# Editing an antibody Fv against ribonuclease P protein component

The target was the ribonuclease P protein component from Actinomycetota.

Target sequence: MMPAKYRLRRRGDVAHVLSKGKKTPSGSVVLHWLPQTNSEVSQVAFTVSKKVGNSVQRHRVTRVLRHIMMTEITQLNNPKAIVVRALSNAASTPTENLKRDIQTGISKVNANV

Starting Fv, with heavy chain (HC) and light chain (LC) each numbered sequentially: VH: EVQLVESGGGVVQPGRSLRLSCAASGFTFSNYFMHWVRQAPGKGPEWVAVIDNEGDEAHSADSVKGRFTISRDNSFNTLYLQMNSLGPEDTAVYYCARDPYETPDEDEDSYRSFWGQGTLVTVSS VL: QSVLTQPPSVSGAPGQRVTISCTGSSSIKLIDGYFHWYQQLPGRAPKLLIFDANKRPSGVPDRFSGSKSGTSASLAITGLQTEDEAYYYCQSTDATRAQGVFGGGTKVTVL

The predicted pose of the binder on its target:
Amino acid sequence: MMPAKYRLRRRGDVAHVLSKGKKTPSGSVVLHWLPQTNSEVSQVAFTVSKKVGNSVQRHRVTRVLRHIMMTEITQLNNPKAIVVRALSNAASTPTENLKRDIQTGISKVNANV
Amino acid sequence: EVQLVESGGGVVQPGRSLRLSCAASGFTFSNYFMHWVRQAPGKGPEWVAVIDNEGDEAHSADSVKGRFTISRDNSFNTLYLQMNSLGPEDTAVYYCARDPYETPDEDEDSYRSFWGQGTLVTVSS
Amino acid sequence: QSVLTQPPSVSGAPGQRVTISCTGSSSIKLIDGYFHWYQQLPGRAPKLLIFDANKRPSGVPDRFSGSKSGTSASLAITGLQTEDEAYYYCQSTDATRAQGVFGGGTKVTVL
């Protein structure tokens, strides 16, 4: 499972990134992010709302996105606070394509200094 | 140790109701989706119902929809199946089964699925 | 309703390799995170053998392996042993309806 140091845990911090962060859409997700100034590593949270689907679909999407971000979070060039927001099409998106969407999104985040 | 113990089975007449219970221990019950699966004599398993870890959403097989209701009480670590309008086709061993995935998706004890020993329901006149 | 098709039986001698297929209908997609294999020994409840199409739980020997492609999946047993004689079931989920589905089962016989 994702190490605790990479988790954006506080609800206030998640809400702050969602409301004030930059938005980087990528296929089946939107990456909401801000520069991280109080940690030497990036931190991530996930939002998979009821608009994505039923509880079985949301459970799968959350699990898959977490596993993908376990390896991809280290590819951010500077520490970020990130919220990965799943779009409704995520429920029908294969794991390979979810991974591609995350990788593409991270590349866009890295290019946007 | 993870344990799932079903109870409430028995012999009933067609048209009657039964309520099955499954007592869970040895794991954080509220972190798992839970299932009922049944197996008629000489047949393979048939999935019956699922309920999410908080008890907010439940889904069931078309063969039992409208007649069976899955529920849970996380304060007592218990899963339930209310079975109404029972017919001979509902005769089976009913298993309580833990979904292999913990919510919020932490790896737990090698992704193991646990099934109880089952409780027999016989519908006969 | 079972929409997952398995051969009713396969057999092999000890030490051999056997494979079991599981084919879904167009209405049941074999999506990772929803596809599992179960082993059922006589008189016992089914036991999770493979999850997410190709992952082994702790305690399952590495001679059991799974794969999938499109609407089809395969369970392989290498180095077949007499204790592998059992019924094997694939299980998937119709994610849109949140309904589980089991295959009809395959009996593995060790000669």
């Amino acid at each position: 499972m994702m190490p605790a140091k990479y988790r954006l845990r506080r609800r206030g911090d998640v809400a702050h990134v969602l409301s004030k962060g930059k938005k980087t859409p990528s296929g089946s997700v939107v990456l909401h992010w801000l520069p991280q100034t109080n940690s030497e590593v990036s931190q991530v949270a996930f939002t998979v709302s009821k608009k994505v689907g039923n509880s079985v679909q949301r459970h799968r999407v959350t699990r898959v996105l977490r596993h993908i971000m376990m390896t991809e979070i280290t590819q951010l060039n500077n520490p970020k606070a990130i919220v990965v927001r799943a779009l409704s099409n995520a429920a029908s998106t294969p794991t390979e394509n979810l991974k591609r969407d995350i990788q593409t999104g991270i590349s866009k985040v890295n290019a946007n200094v | 140790e993870v344990q799932l113990v079903e109870s409430g089975g028995g012999v009933v007449q067609p048209g009657r109701s039964l309520r099955l219970s499954c007592a869970a221990s040895g794991f954080t019950f509220s972190n798992y989706f839970m299932h009922w699966v049944r197996q008629a004599p000489g047949k393979g398993p048939e999935w019956v119902a699922v309920i999410d870890n908080e008890g907010d959403e439940a889904h069931s097989a078309d063969s039992v929809k409208g007649r069976f209701t899955i529920s849970r009480d996380n304060s007592f670590n218990t899963l339930y199946l209310q079975m109404n309008s029972l017919g001979p086709e509902d005769t089976a061993v009913y298993y309580c089964a833990r979904d292999p995935y913990e919510t919020p998706d932490e790896d737990e004890d090698s992704y193991r699925s646990f099934w109880g020993q089952g409780t027999l329901v016989t519908v006969s006149s | 309703q079972s929409v997952l098709t398995q051969p009713p039986s396969v057999s092999g001698a000890p030490g051999q390799r056997v494979t079991i297929s599981c084919t879904g209908s167009s209405s049941i997609k074999l999506i990772d995170g929803y596809f599992h294999w179960y082993q059922q020994l006589p008189g016992r409840a089914p036991k999770l053998l493979i999850f997410d199409a190709n992952k082994r739980p702790s305690g399952v020997p590495d001679r059991f392996s799974g794969s999938k492609s499109g609407t089809s999946a395969s369970l392989a047993i290498t180095g077949l042993q007499t204790e592998d004689e059992a019924y094997y079931y694939c299980q998937s989920t119709d994610a849109t309806r949140a309904q589980g589905v089991f295959g009809g089962g395959t009996k593995v016989t060790v000669l």

Every structure and outcome here was predicted by computation, and none was checked by experiment.

## HC D52Y and LC T93E

The predicted change in binding for HC D52Y with LC T93E was a large decrease. HC Asp52 in CDR-H2 had packed against target Ser55, while LC Thr93 in CDR-L3 had grazed target Val56. The variant could not be placed reliably on the target, so its contacts were unknown. A bulky ring beside the serine or a charge near the valine might have been responsible. The starting Fv remained the working design.

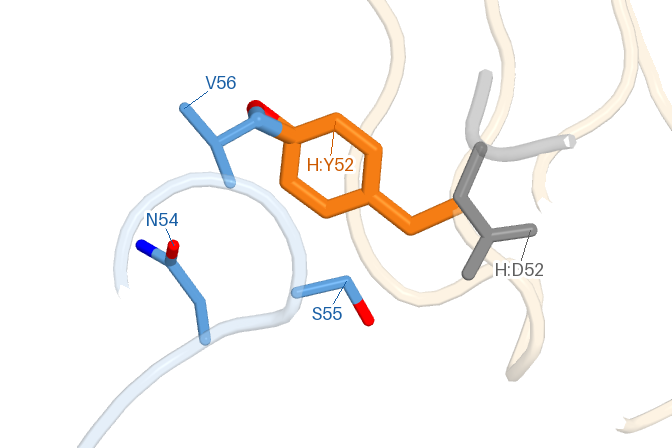
HC D52Y near target Asn54, Ser55 and Val56, with the old side chain gray, the new one orange and target residues blue. These views use one predicted model apiece and draw its polar contacts as dashes; some don't hold up in repeat predictions, and the text doesn't count them.

## HC E102P and LC T96N

On this prediction, HC E102P with LC T96N would make binding stronger. In CDR-L3, Thr96 had only brushed target Asn54 and Gln57, whereas Asn96 hydrogen-bonded to Gln57, a natural pairing for amides. In CDR-H3, Pro102 touched target His59 as lightly as the glutamate had, but may have stiffened the loop. The backbone of HC Tyr101 gained a hydrogen bond to target His59, and that of HC Pro104 lost its bond to target Arg66. Either edit could have supplied the gain, and both entered the working design.

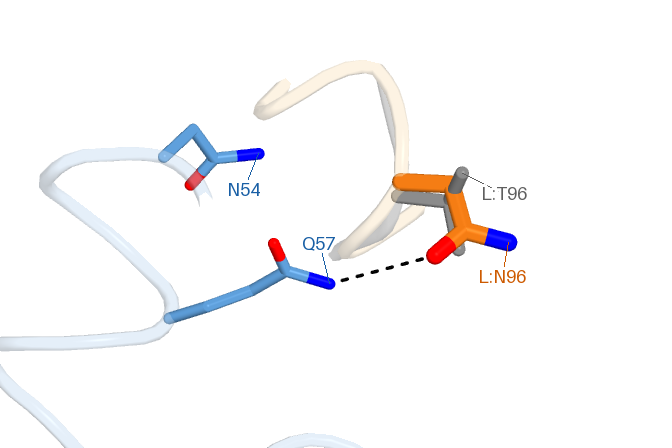
LC T96N beside target Asn54 and Gln57.

## HC F33I and HC H59Q

The modelled interface after HC F33I and HC H59Q was much less stable. HC Phe33 in CDR-H1 had lain against target Ser55, Val56 and His59, and the smaller isoleucine no longer reached Ser55. In CDR-H2, HC Gln59 turned a faint contact with target Asn54 into a hydrogen bond, and HC Glu57 gained a salt bridge to target Lys50.

However, backbone hydrogen bonds vanished from HC Tyr101 to target His59, LC Gly33 to target Arg63, and LC Ala95 to target Asn54. Such scattered losses suggested that the Fv had shifted. Neither edit was kept.

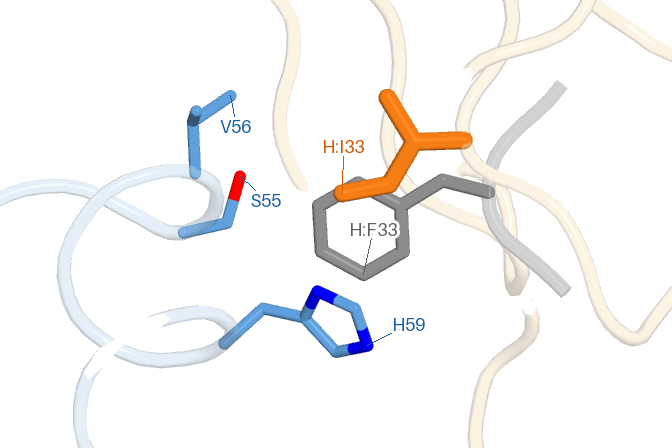
HC F33I with target Ser55, Val56 and His59.

## HC Y101D and HC P102V

Predicted affinity after HC Y101D and HC P102V stood below that of the working design. HC Tyr101 had packed against target His59 and Arg63 and bonded to His59 through its backbone. Aspartate hardly reached either, and HC Val102 stayed as peripheral as the proline. An acid might seem suited to arginine, but this short one probably could not replace a ring's broad surface. The pair was dropped.

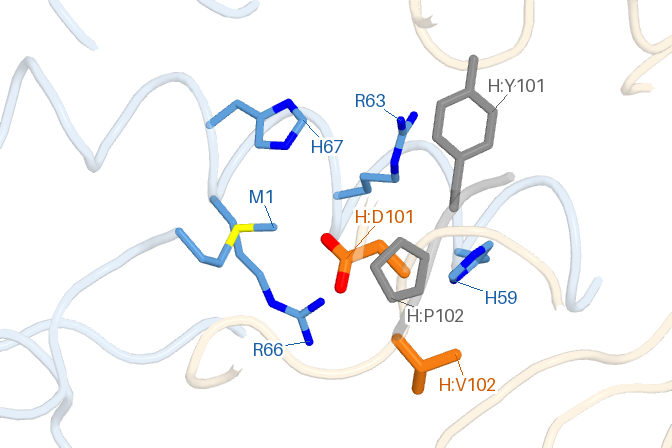
HC Y101D and P102V with target Met1, His59, Arg63, Arg66 and His67.

## LC D32Y and LC A95V

The computed binding outlook for LC D32Y with LC A95V was negative. LC Asp32 in CDR-L1 had formed a salt bridge with target Arg60, hydrogen-bonded to Arg60 and Thr95, and packed against Pro94 and Thr95. Tyrosine retained only the packing on Thr95. LC Val95 rested against target Gln57 but lacked the alanine's backbone bond to target Asn54. Loss of the carboxylate's polar network was the likelier cause, and the working design stayed unchanged.

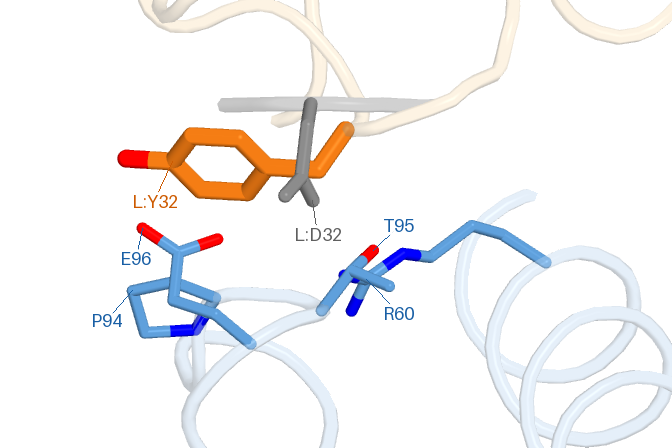
LC D32Y among target Arg60, Pro94, Thr95 and Glu96.

## HC P104W and LC G33I

For HC P104W with LC G33I, essentially no change in binding was predicted. HC Pro104 had no lasting contact, and tryptophan only skimmed target Arg66, to which the HC Thr103 backbone now bonded. LC Ile33 exchanged the glycine's backbone bond to target Arg63 for packing on target Arg60 and Val64, while LC Asp32 lost its packing on target Thr95. Gains and losses apparently cancelled, and neither edit was carried forward.

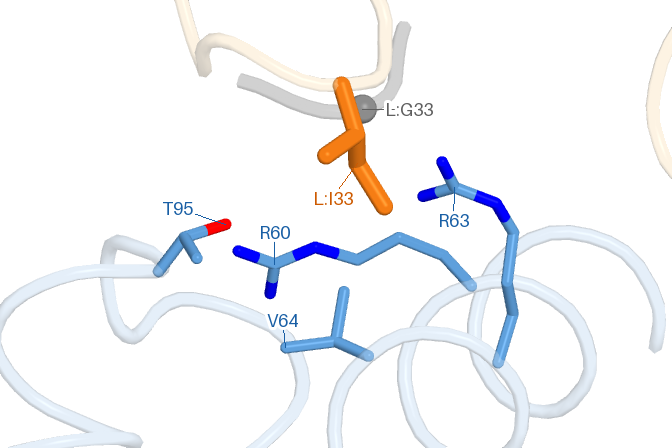
LC G33I with target Arg60, Arg63, Val64 and Thr95.

## HC E57Q and HC H59T

According to the prediction, HC E57Q with HC H59T would weaken binding. In CDR-H2, Gln57 preserved the glutamate's packing and hydrogen bonds with target Ser55 but, being neutral, lost the salt bridge to target Arg58. HC Thr59 gave up the histidine's slight contact with target Asn54 and Ser55. Since glutamine closely matches glutamate in shape, the missing charge was a plausible explanation, although the threonine could have contributed. Both edits were discarded.

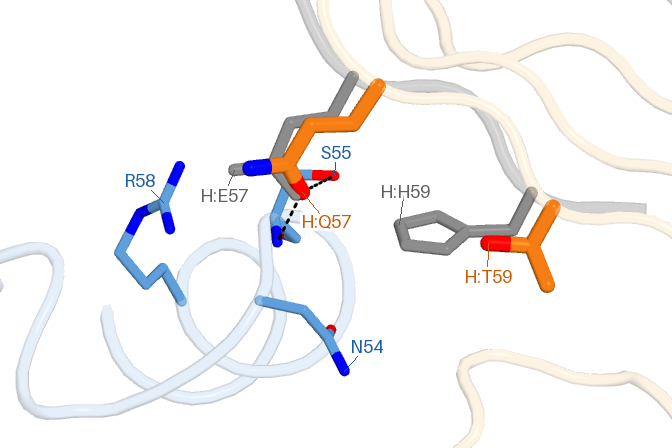
HC E57Q and H59T near target Asn54, Ser55 and Arg58.

## HC P100L and LC A95Y

With HC P100L and LC A95Y, the interface was predicted to be more stable. LC Tyr95 kept the alanine's backbone bond to target Asn54 and added packing against target Val56, Gln57 and Arg60. A ring can cover both a valine and the carbon stretches of long polar side chains, which probably helped here.

HC position 100 had no steady contact as proline or leucine, so any effect was presumably indirect. Its neighbour HC Asp99 gained a hydrogen bond to target His59, while LC Gly33 lost its bond to target Arg63 and LC Tyr34 its packing on target Val56. Both edits joined the working design.

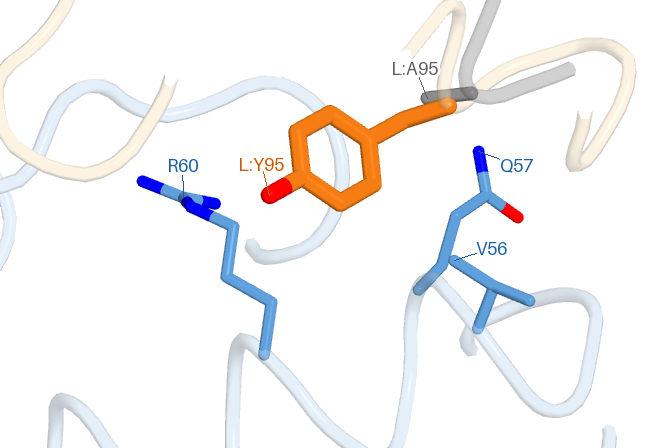
LC A95Y beside target Val56, Gln57 and Arg60.

## HC E57Y and HC T103D

Computed affinity after HC E57Y and HC T103D fell far below that of the working design. HC Glu57 had engaged target Ser55 and Arg58, and HC Thr103 had packed against target His59. No dependable pose emerged for the variant. Tyrosine could not have supplied the salt bridge, but the new charge near target His59 may also have mattered. Neither edit was retained.

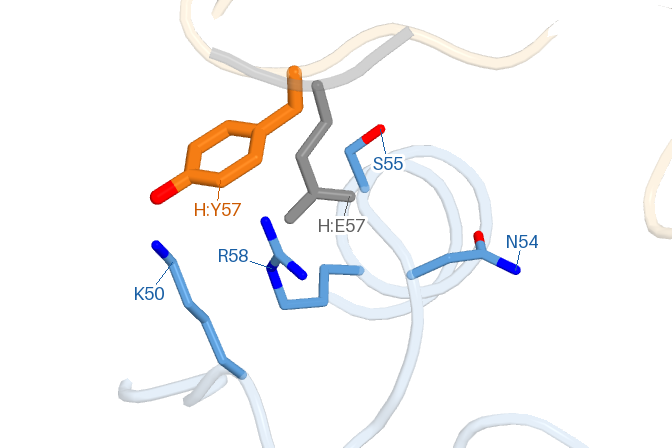
HC E57Y, laid onto the working design's pose, near target Lys50, Asn54, Ser55 and Arg58.

## HC F33A and LC Y95F

HC F33A with LC Y95F had an unfavourable predicted outlook for binding. HC Ala33 lost the phenylalanine's packing on target Ser55, Val56 and His59, and the hydrogen bonds from HC Asp99 and Tyr101 to target His59 disappeared too. LC Phe95 reproduced the tyrosine's contacts. This pointed toward the missing HC ring, which may have helped seat the target helix against CDR-H3. The pair was set aside.

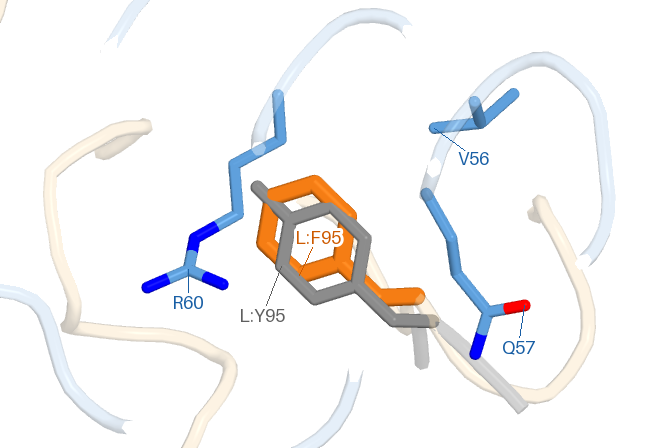
LC Y95F with target Val56, Gln57 and Arg60.

## LC Y95F and LC N96T

The expected change in binding for LC Y95F with LC N96T was about nil. LC Phe95 again matched the tyrosine's contacts, suggesting that the hydroxyl was dispensable and strengthening the case against HC F33A. LC Thr96 replaced the asparagine's hydrogen bond to target Gln57 with a backbone bond to target Asn54, so the Gln57 bond did not appear essential. The working design kept LC Tyr95 and Asn96.

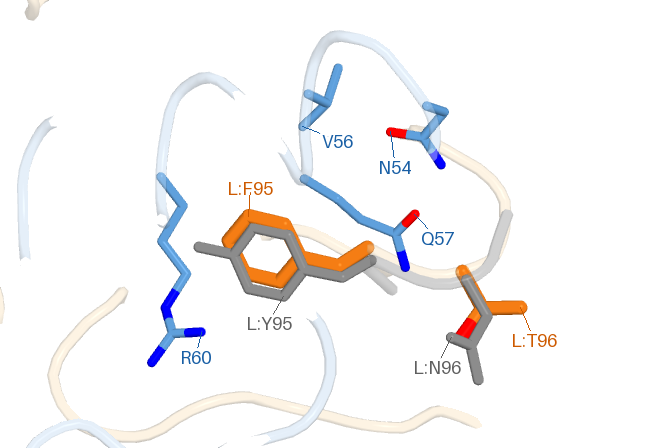
LC Y95F and N96T with target Asn54, Val56, Gln57 and Arg60.

## HC F33W and HC Y101H

By this prediction, HC F33W with HC Y101H would make binding much weaker. HC Trp33 covered the same target residues as phenylalanine, and HC His101 still packed on target Arg63. However, target His59 lost its hydrogen bonds to HC Asp99 and the backbone of HC residue 101, while HC His59 gained a bond to target Ser55. These changes did not fully explain so large a drop, but simply remaining aromatic at both positions was insufficient. Neither edit was adopted.

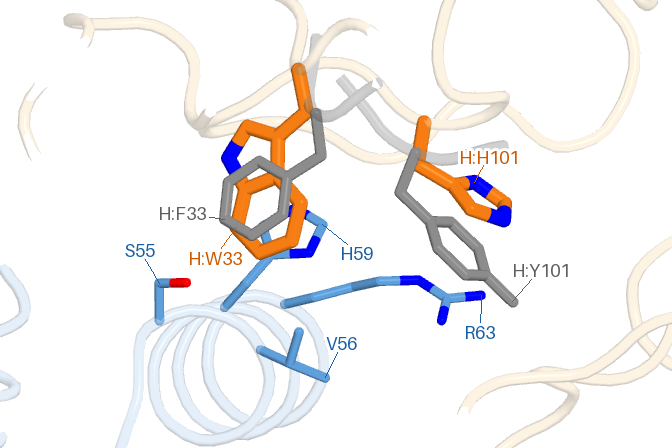
HC F33W and Y101H with target Ser55, Val56, His59 and Arg63.

## HC P104V and LC R97K

After HC P104V and LC R97K, the computed interface was more stable. HC Val104 just reached target Arg66, where proline had made no steady contact, and LC position 97 stayed clear of the target as either arginine or lysine. HC Asp105 gained a hydrogen bond to the backbone of target Met2. Removing the proline may have let CDR-H3 settle against the target's N-terminus, although the edited side chains' own contacts explained little. Both edits were carried into the working design.

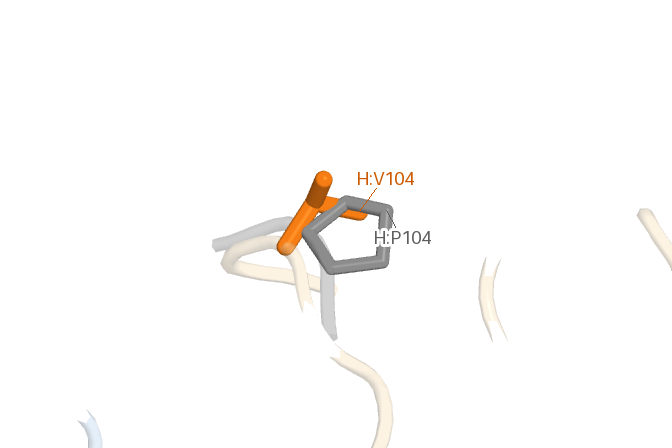
HC P104V, with no target residue close enough to be drawn.

## HC L100P and HC Y101G

Modelled affinity after HC L100P and HC Y101G lay far below that of the working design. HC Pro100, like the leucine, made no lasting contact. HC Gly101 lost the tyrosine's packing on target Arg63 and its backbone bond to target His59. Further along CDR-H3, Asp105 let go of target Met2 and Arg66, and Tyr111 lost its hydrogen bond to target His67. Replacing a ring with flexible glycine, beside a restored proline, probably unsettled the whole loop. The edits were not kept.

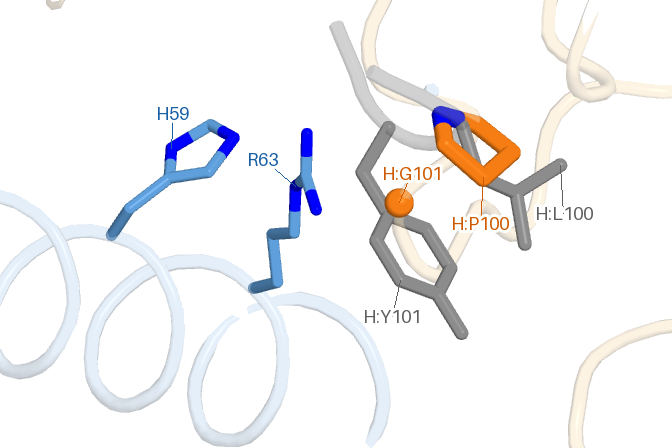
HC Y101G and L100P near target His59 and Arg63.

## HC F33L and HC E57R

The predicted binding outlook for HC F33L with HC E57R was strongly negative. The variant yielded no trustworthy pose. It lacked the ring that had covered target Ser55, Val56 and His59, and it put a positive charge where glutamate had paired with target Arg58. Repulsion and poorer packing were both plausible and could not be separated. The working design stood.

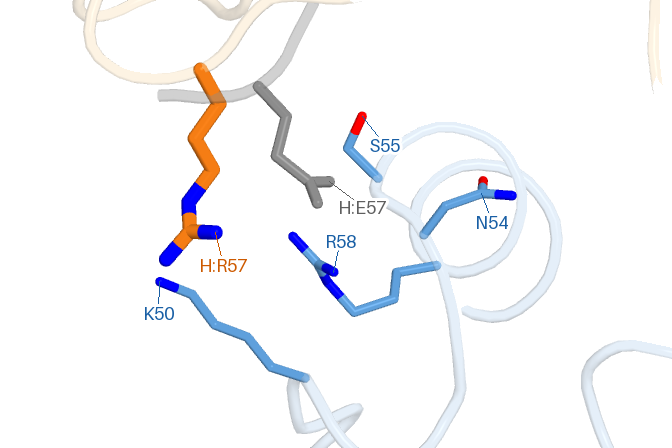
HC E57R, laid onto the working design's pose, near target Lys50, Asn54, Ser55 and Arg58.

## HC D52E and LC D52N

For HC D52E with LC D52N, the predicted change in binding was a decrease. The longer HC Glu52 packed on target Ser55, which aspartate had only grazed in the working design. In CDR-L2, LC Asn52 lost the aspartate's faint contact with target Arg63, and HC Asp99 lost its bond to target His59. Charges attract even without close contact, so removing an acid near arginine may have outweighed the added packing. Neither edit was taken up.

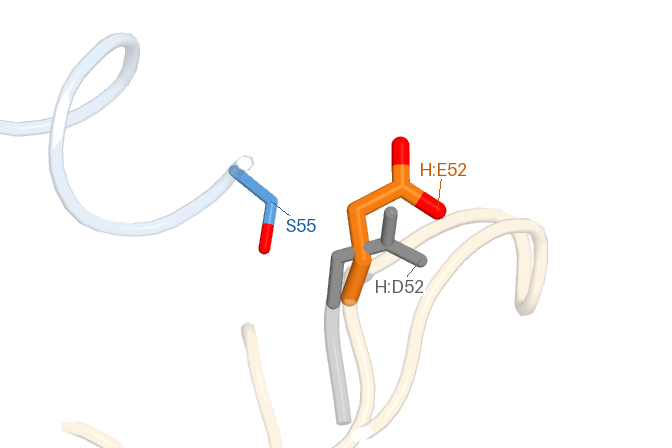
HC D52E beside target Ser55.

## The final design

The best design carried HC P100L, E102P and P104V with LC A95Y, T96N and R97K. It was predicted to bind far better than the starting Fv, with a confidently modelled interface.

Final sequences: VH: EVQLVESGGGVVQPGRSLRLSCAASGFTFSNYFMHWVRQAPGKGPEWVAVIDNEGDEAHSADSVKGRFTISRDNSFNTLYLQMNSLGPEDTAVYYCARDLYPTVDEDEDSYRSFWGQGTLVTVSS VL: QSVLTQPPSVSGAPGQRVTISCTGSSSIKLIDGYFHWYQQLPGRAPKLLIFDANKRPSGVPDRFSGSKSGTSASLAITGLQTEDEAYYYCQSTDYNKAQGVFGGGTKVTVL

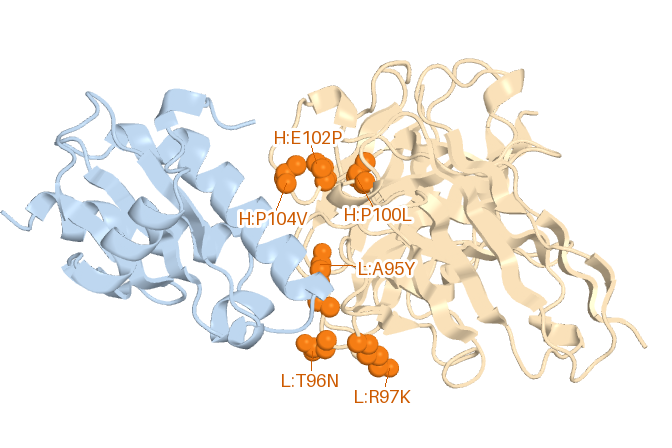
The final complex, with the target pale blue, the binder pale orange and side chains that differ from the start as orange spheres.

## What this target wants from a binder

The predictions favoured aromatic rings along the target helix running from Ser55 to His67. HC Phe33 covered target Ser55, Val56 and His59, and HC Tyr101 lay against target Arg63. Tyrosine or phenylalanine at LC position 95 covered target Val56, Gln57 and Arg60.

They also favoured acids facing the helix's arginines, chiefly HC Glu57 at target Arg58 and LC Asp32 at target Arg60. CDR-H3 added hydrogen bonds from Asp99 and the Tyr101 backbone to target His59, from Asp105 to the target Met2 backbone, and from Tyr111 to target His67. HC position 104 tolerated quite different side chains.

The changes to avoid, on these predictions, were replacing HC Phe33 or Tyr101, removing the charge at HC Glu57 or LC Asp32, and possibly enlarging HC Asp52. Because edits always came in pairs, these preferences remained inferences, firmest where several variants agreed.